The target is a radical SAM protein from Bacteria, and the binder is a nanobody; residues are numbered straight along each chain as shown, not by an antibody scheme.

Target sequence: MAMIVDEQKLHTIIARPEPLPEPGTLSRAGKVFFVGGNLPVHETLETMFESFSMESTDLFHLSFGTHDDFFRGEEMARQIKKNFNVRLMGKIPYPAPAHTIERAYAAGVDMLDISAADMDSASPDERRSVRQDFRDSLAAAVRLLPRWSTASTLVLGAEPPATVMNDIDILLNAGVVPLVTLTTSASPYRSGDVAAVFAHLGSGWERHHATMKPFLPLISLTTPLVLAEKAGRLQSVINRIHDRHLLATSDLRRHLRVVPAKDSLDSAGL

Starting nanobody, the first template: DVQLVESGGGLVQPGGSLRLSCAASESISNVKILAWYRQGPGEQRELVAVISRAGFTAYADSVKGRFTISRDNAKNMVYLLMSNLRPEDTAVYYCNRKDGTPWGQGTQVTVSS

The two are predicted to dock like this:
Amino acid sequence: MAMIVDEQKLHTIIARPEPLPEPGTLSRAGKVFFVGGNLPVHETLETMFESFSMESTDLFHLSFGTHDDFFRGEEMARQIKKNFNVRLMGKIPYPAPAHTIERAYAAGVDMLDISAADMDSASPDERRSVRQDFRDSLAAAVRLLPRWSTASTLVLGAEPPATVMNDIDILLNAGVVPLVTLTTSASPYRSGDVAAVFAHLGSGWERHHATMKPFLPLISLTTPLVLAEKAGRLQSVINRIHDRHLLATSDLRRHLRVVPAKDSLDSAGL
Amino acid sequence: DVQLVESGGGLVQPGGSLRLSCAASESISNVKILAWYRQGPGEQRELVAVISRAGFTAYADSVKGRFTISRDNAKNMVYLLMSNLRPEDTAVYYCNRKDGTPWGQGTQVTVSS
Repeated sequence: MAMIVDEQKLHTIIARPEPLPEPGTLSRAGKVFFVGGNLPVHETLETMFESFSMESTDLFHLSFGTHDDFFRGEEMARQIKKNFNVRLMGKIPYPAPAHTIERAYAAGVDMLDISAADMDSASPDERRSVRQDFRDSLAAAVRLLPRWSTASTLVLGAEPPATVMNDIDILLNAGVVPLVTLTTSASPYRSGDVAAVFAHLGSGWERHHATMKPFLPLISLTTPLVLAEKAGRLQSVINRIHDRHLLATSDLRRHLRVVPAKDSLDSAGL
Repeated sequence: DVQLVESGGGLVQPGGSLRLSCAASESISNVKILAWYRQGPGEQRELVAVISRAGFTAYADSVKGRFTISRDNAKNMVYLLMSNLRPEDTAVYYCNRKDGTPWGQGTQVTVSS
């Protein structure tokens, strides 16, 4: 799946870098429903269900929040999976141990982003230490989750472009899907630098044959990358057919995994 | 695919009430979203009400406060209680999984004085 930098989206994103919604909120942008895992489960699902019935949603994005919030996030994930037929991406903002990763997957998370919260105020040494701690967690996730279901978000602006591009390569070689967002605190951005980072990102996904379809709703919101148009309308029709096939295949894999996922509750010893 | 058969339609005066039923051929316990739709003469089918597996509900603005969807998983039934009916509620009503196919024959509701 080839993606290229769209110049109009590039200028829009650089002019107003918009952070993803805060983890304690409920919001919707494009085809993504952002859910904070520490929200009241019943009231949140009621609101989500009303909004979901009126507009299409391609992805739920659940922030698990801090370690103390994790148990409520698990329940939110289970209820989302029970009541909605949509992919669920989870975000854990700390280096998670293998058991936590297993529980997130058992709760119904289809893709898991393990990456630090905002580190803008951190020193370079602190940032490096956090990155190393996360590499161990990501390696555990890659072993436990299906191929290309583990992601990690890199923040351009918090790190220089060359560092971000090097980290993209490291993540891809480890079997982790790199994602890139811009921090608001590093404006203004040079468009050439940002374009180079996202071109490297899209090229890297293609070189490694990463399974990007599940992430496209989020990529469309947060990046200037768009699907390369190869044959106009004919290619667009072919892509819609492939998209339906990919969704059906993903749903089958989730079904097979859900049955074994109850083992995580048993292994928790409760 | 689960087959769904609608019943309970009829002729009713404005302000009246009616309860529609939907019988499923297989268990609906694992069906995540069940819905009622309606189609007026010459119109496209529109979503009226939805109910989740856990019982969360949502309604089209035109029917909020007047219609109530429910499901009984033990009986494999979905219901639509319609109150304070108006002439514009006249339509064929269909029960289905949200975005599901195929469609049943539906049940006609006619609101006329």

Nobody measured binding here: the structures and the effects described below are all output from a structure prediction model.

The first variant carried K32N and I51D, in CDR1 and CDR2, plus S52T in CDR2. It is computed to be strongly unfavorable, so the template stayed as it was. In the template, the side chain of K32 hydrogen-bonded to the backbone of the target's K81 and F84 and lay against K82 and N85. S52 touched F49 and N83 and hydrogen-bonded to N83, while I51 only grazed F49. The model couldn't place the variant with any certainty, so its new contacts can't be read. One likely factor is that asparagine is shorter than lysine and uncharged, which would make K32's reach hard to replace, but the three swaps weren't separated.

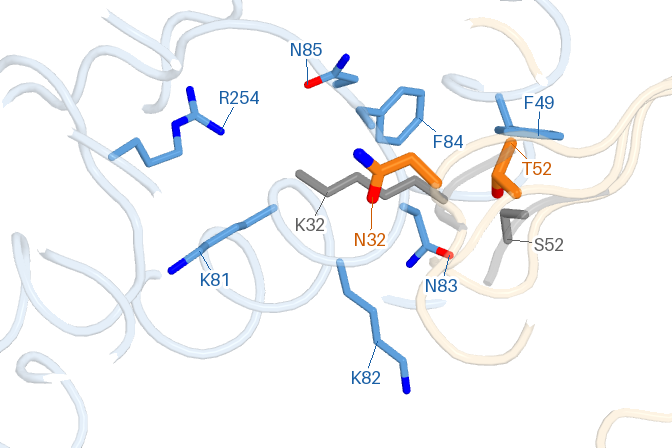
K32N and S52T laid onto the template's pose, with the old side chains in gray, the new ones in orange, and the target's F49, K81, K82, N83, F84, N85 and R254 in blue. Throughout, dashed lines are the polar contacts of just the one model drawn; the text follows the consensus of the predictions, so the two can differ.

Next came R53S and A54M, neighbors in CDR2, with K98L in CDR3. This variant is predicted to weaken binding by a large margin, and the template was kept. R53 had covered the target's K82, and the backbones of both R53 and A54 had hydrogen-bonded to N83. K98 made only a marginal contact with F52 and S53. Again no dependable arrangement came out of the model. Methionine is much bulkier than alanine, so crowding near N83 is a plausible cause, though not a proven one.

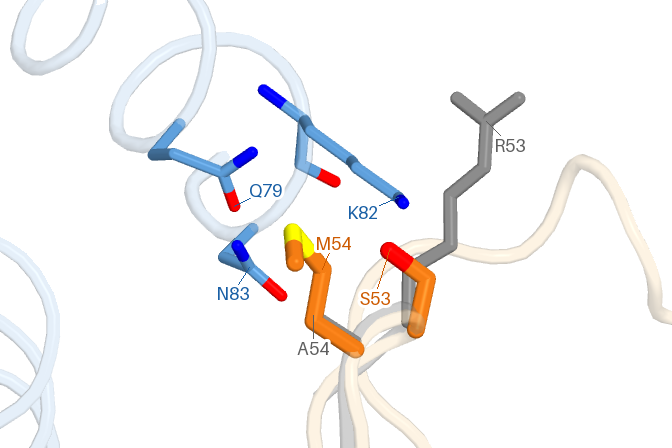
R53S and A54M laid onto the template's pose, near the target's Q79, K82 and N83.

I33M in CDR1 and S52K in CDR2 made up the next variant. Binding is predicted to weaken greatly, and the template didn't change. I33 had rested on two aromatic residues of the target, F49 and F52, and S52 had its contacts with F49 and N83. Methionine is still hydrophobic, so the more drastic change is probably at 52, where a small polar side chain became a long, positively charged one. The model gave no trustworthy placement to test that idea.

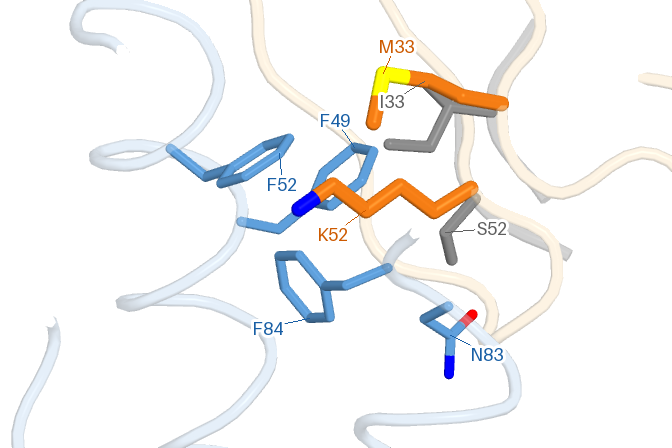
I33M and S52K laid onto the template's pose, near the target's F49, F52, N83 and F84.

The same two positions changed again in I33V + S52Y, this time with K98I in CDR3. The combination is computed to be strongly unfavorable, leaving the template in place. Valine keeps the hydrophobic character that I33 showed toward F49 and F52, only smaller. Tyrosine is far larger than the serine that had fitted against F49 and N83, so its bulk may be the main problem. K98 had been a minor contact. With the interface left unresolved, the blame can't be divided.

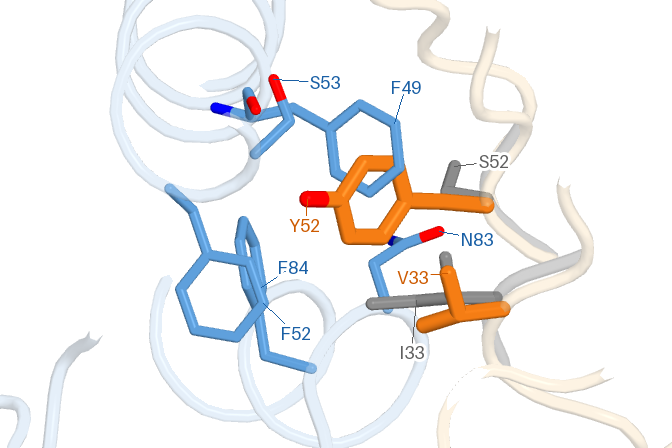
I33V and S52Y laid onto the template's pose, near the target's F49, F52, S53, N83 and F84.

S52A + T57Q, both in CDR2, is a more telling pair. It too is predicted to weaken binding severely, and the template carried on unchanged. Alanine is about as small as serine but has no hydroxyl, so it can't make the side-chain hydrogen bond that S52 made to N83. That loss is a reasonable suspect. T57 had only brushed F49, but glutamine is larger, so it can't be cleared. The model didn't settle on a reliable position for either residue.

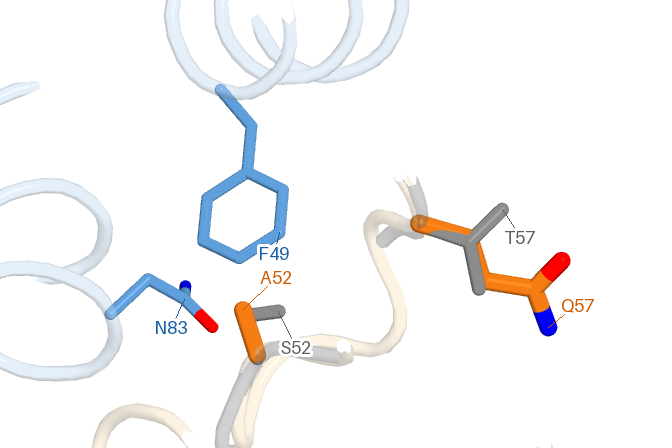
S52A and T57Q laid onto the template's pose, near the target's F49 and N83.

Then K32N returned, together with S52G and F56V in CDR2. The result is computed to be strongly unfavorable, and the template held. F56 had been a broad contact, touching the target's H42, L45, E46, F49 and N83. Valine offers much less surface, glycine has no side chain to bond with N83, and asparagine lacks lysine's length and charge. Each swap removes something the interface was using, so a poor outcome is unsurprising, even though the model shows no clear replacement contacts.

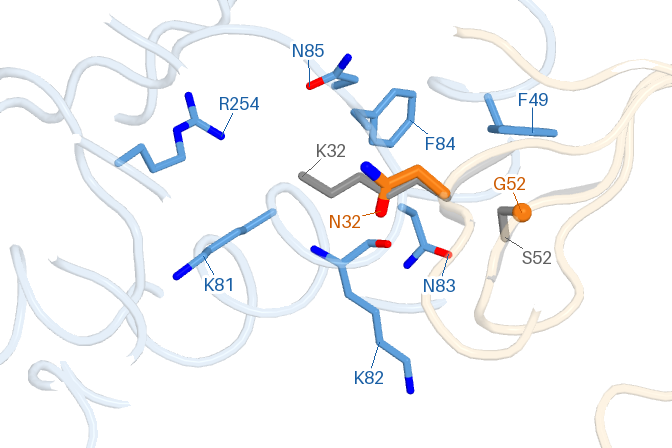
K32N and S52G laid onto the template's pose, near the target's F49, K81, K82, N83, F84, N85 and R254.

The variant N30S + R53S + T57S spread its swaps over CDR1 and CDR2. It is predicted to leave binding about the same, and the template was retained. Position 30 had no steady contact before or after, and position 57 still just grazed F49. R53 gave up its cover of K82 and its backbone hydrogen bond to N83, but the side chain of S53 hydrogen-bonded to the backbone of K82 instead. That exchange may explain the even result. It also suggests that serine at 53 wasn't enough, by itself, to sink the earlier variant that carried it.

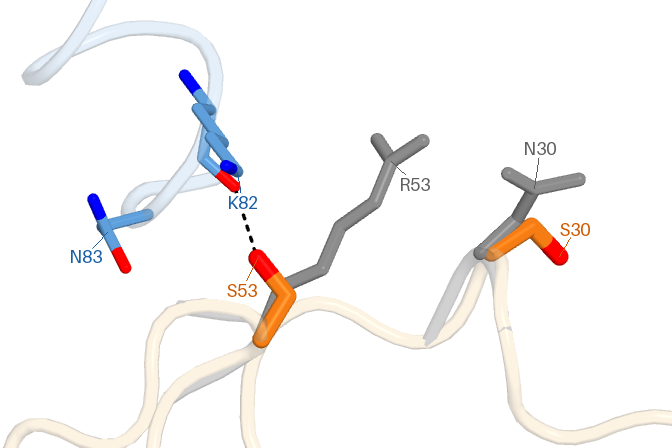
N30S and R53S with the old binder laid onto the new pose, near the target's K82 and N83.

I33K in CDR1 was combined with two prolines in CDR2, A54P and A58P. This is computed to be strongly unfavorable, and the template stayed. Lysine puts a positive charge where isoleucine had met F49 and F52. At 54 the backbone had hydrogen-bonded to N83, and A58 had sat against F49 and E50. Proline restricts the backbone and limits its hydrogen bonding, so it looks risky in this loop. The model found no convincing arrangement, and the three effects remain tangled.

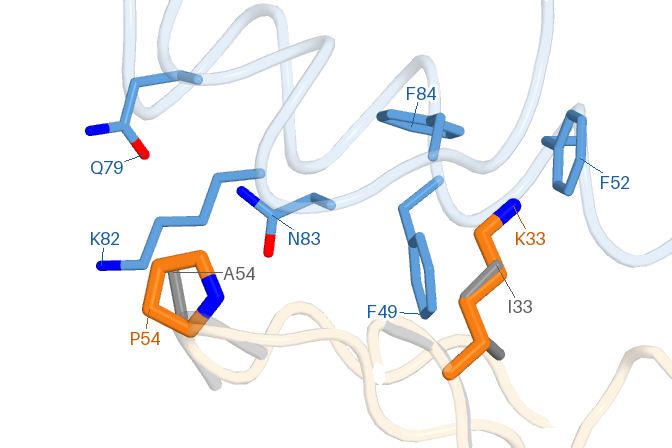
I33K and A54P laid onto the template's pose, near the target's F49, F52, Q79, K82, N83 and F84.

V50W and T57L, both in CDR2, were tried together. Binding is predicted to weaken heavily, so the template was kept. V50 had made a compact contact with F49, and T57 a slight one with the same residue. Tryptophan can pair well with aromatic side chains in general, but it is much larger than valine, and there may be no room for it here. No firm placement was available to check.

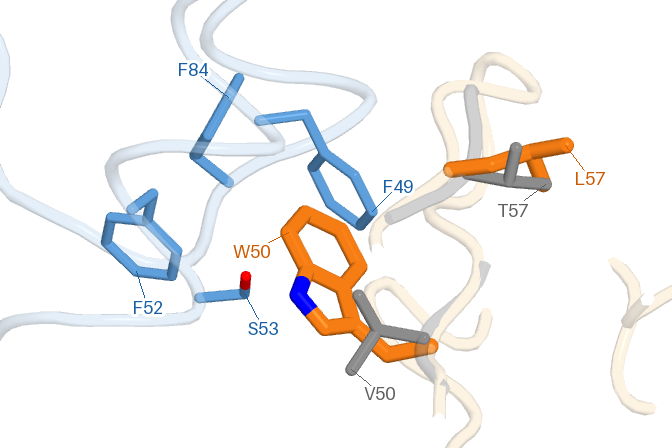
V50W and T57L laid onto the template's pose, near the target's F49, F52, S53 and F84.

I33Q in CDR1 and F56L in CDR2 formed the next pair. It is predicted to strengthen binding, and both swaps were carried into a new template. Q33 stayed against F49 but gave up F52, and its side chain gained a hydrogen bond to the backbone of N83. L56 kept L45, E46, F49 and N83 and lost only H42. A plausible reading is that glutamine's polar group suits N83 while leucine remains hydrophobic enough for F49 and L45. The swaps were never tested apart, so neither can claim the gain.

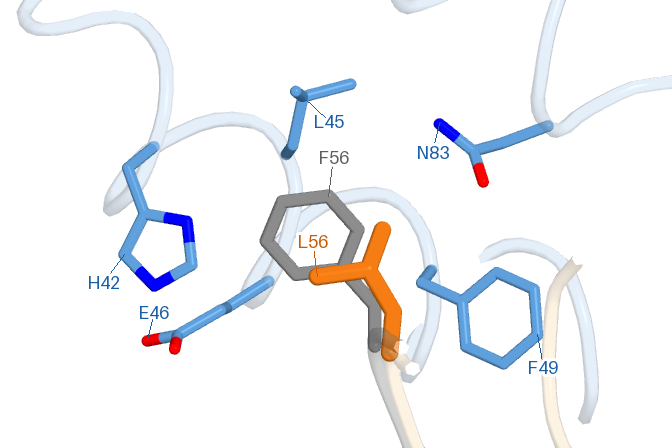
F56L near the target's H42, L45, E46, F49 and N83.

On that new template, I51V and A58L in CDR2 were joined by K98R in CDR3. The variant is computed to be unfavorable, and the template was unchanged. L58 did add S53 to the existing contacts with F49 and E50. Elsewhere, though, the binder shifted: L56 lost N83, and the framework residue K64 lost its salt bridge with E50. K32 also came close to K81, placing like charges together. V51 lost its faint touch on F49, and R98 touched S53 less than K98 had. Leucine's extra bulk may have driven the shift, but that is an inference.

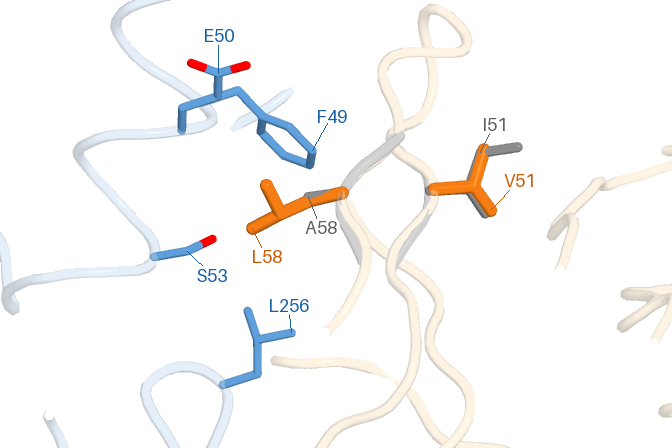
I51V and A58L with the old binder laid onto the new pose, near the target's F49, E50, S53 and L256.

N30G in CDR1 went in with A54S and G55D in CDR2. This variant is predicted to strengthen binding, and all three swaps joined the template. S54 kept the backbone hydrogen bond to N83 and added one from its side chain, while the backbone bond from R53 to N83 appeared again. Neither G30 nor D55 made a steady contact. The serine is therefore the easiest swap to connect to the gain, since its small polar side chain suits N83, but the other two can't be ruled out as contributors.

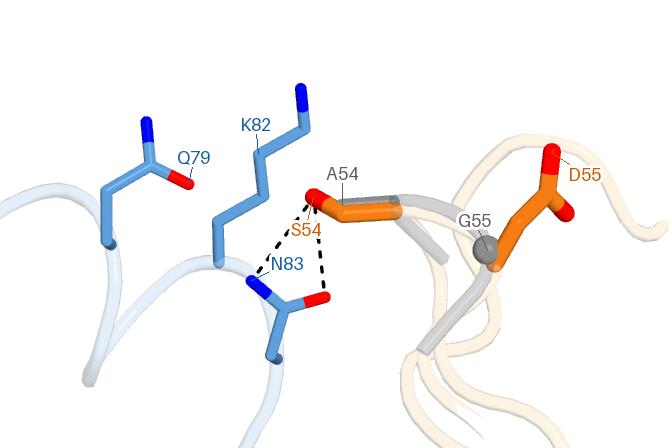
A54S and G55D near the target's Q79, K82 and N83.

Q33N in CDR1 and R53I in CDR2 came next. Together they are predicted to weaken binding, and the template remained. N33 reproduced the contacts of Q33, touching F49 and hydrogen-bonding to the backbone of N83. I53 still covered K82 and now touched N83 as well, but the backbone hydrogen bond from position 53 to N83 was gone. The framework residue L47 even gained a contact with M54. The lost bond is the clearest candidate, though the contacts don't fully explain the result.

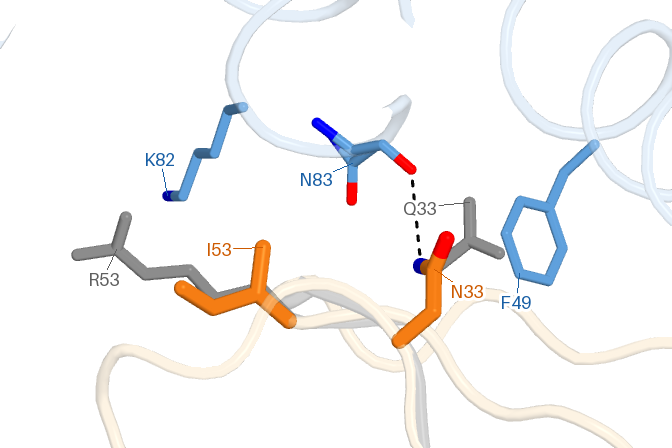
Q33N and R53I with the old binder laid onto the new pose, near the target's F49, K82 and N83.

The final variant had S52L and S54N in CDR2 and D99S in CDR3. It is computed to be strongly unfavorable, so the template stood. S52 and S54 had both hydrogen-bonded to N83 through their side chains. Leucine is larger and can't make that bond; asparagine can still form hydrogen bonds but is bigger than serine. D99 had no steady contact. The model gave no reliable view of the altered loop, so the share of each swap is unknown.

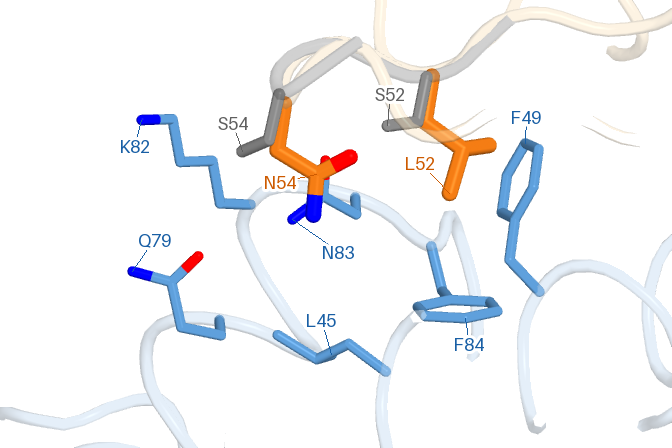
S52L and S54N laid onto the template's pose, near the target's L45, F49, Q79, K82, N83 and F84.

The best design overall is therefore the template with I33Q, F56L, N30G, A54S and G55D. It is predicted to bind far better than the starting nanobody, with moderate confidence in the modelled interface.

Final design: DVQLVESGGGLVQPGGSLRLSCAASESISGVKQLAWYRQGPGEQRELVAVISRSDLTAYADSVKGRFTISRDNAKNMVYLLMSNLRPEDTAVYYCNRKDGTPWGQGTQVTVSS

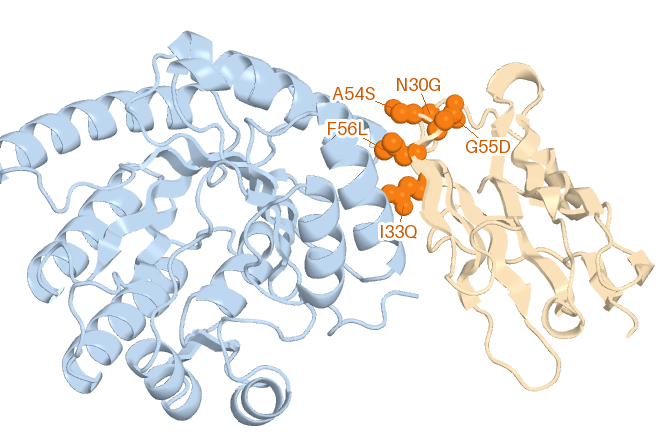
The whole final complex, with the target in pale blue, the binder in pale orange, and the side chains that differ from the start as orange spheres.

What the predictions favor against this target is a compact, partly polar CDR2 set against F49 and N83. Position 52 looks the strictest: threonine, lysine, tyrosine, alanine, glycine and leucine all appeared only in strongly unfavorable variants, always with company, so a serine that bonds to N83 is the safe choice. Position 54 also seems to want something small and polar. Serine came with a gain, while methionine, proline and asparagine came with large losses.

At 33, glutamine is the favored choice, reaching N83's backbone while touching F49; asparagine made the same contacts in a weaker variant, but R53I was there too. At 56, leucine's hydrophobic surface worked alongside Q33, whereas valine sat in a failed combination. Position 53 is more forgiving, since serine was neutral in one setting, but isoleucine is doubtful. K32 is worth keeping for its reach to K81's backbone, K82 and N85, and K64 for its salt bridge with E50, although K64 was never varied.

Small residues also look sensible at 50 and 58, beside F49. The things to avoid are bulk or proline in CDR2 and the loss of polar partners for N83. Because nearly every swap was tested in a group, these are leanings to check one change at a time, not settled rules.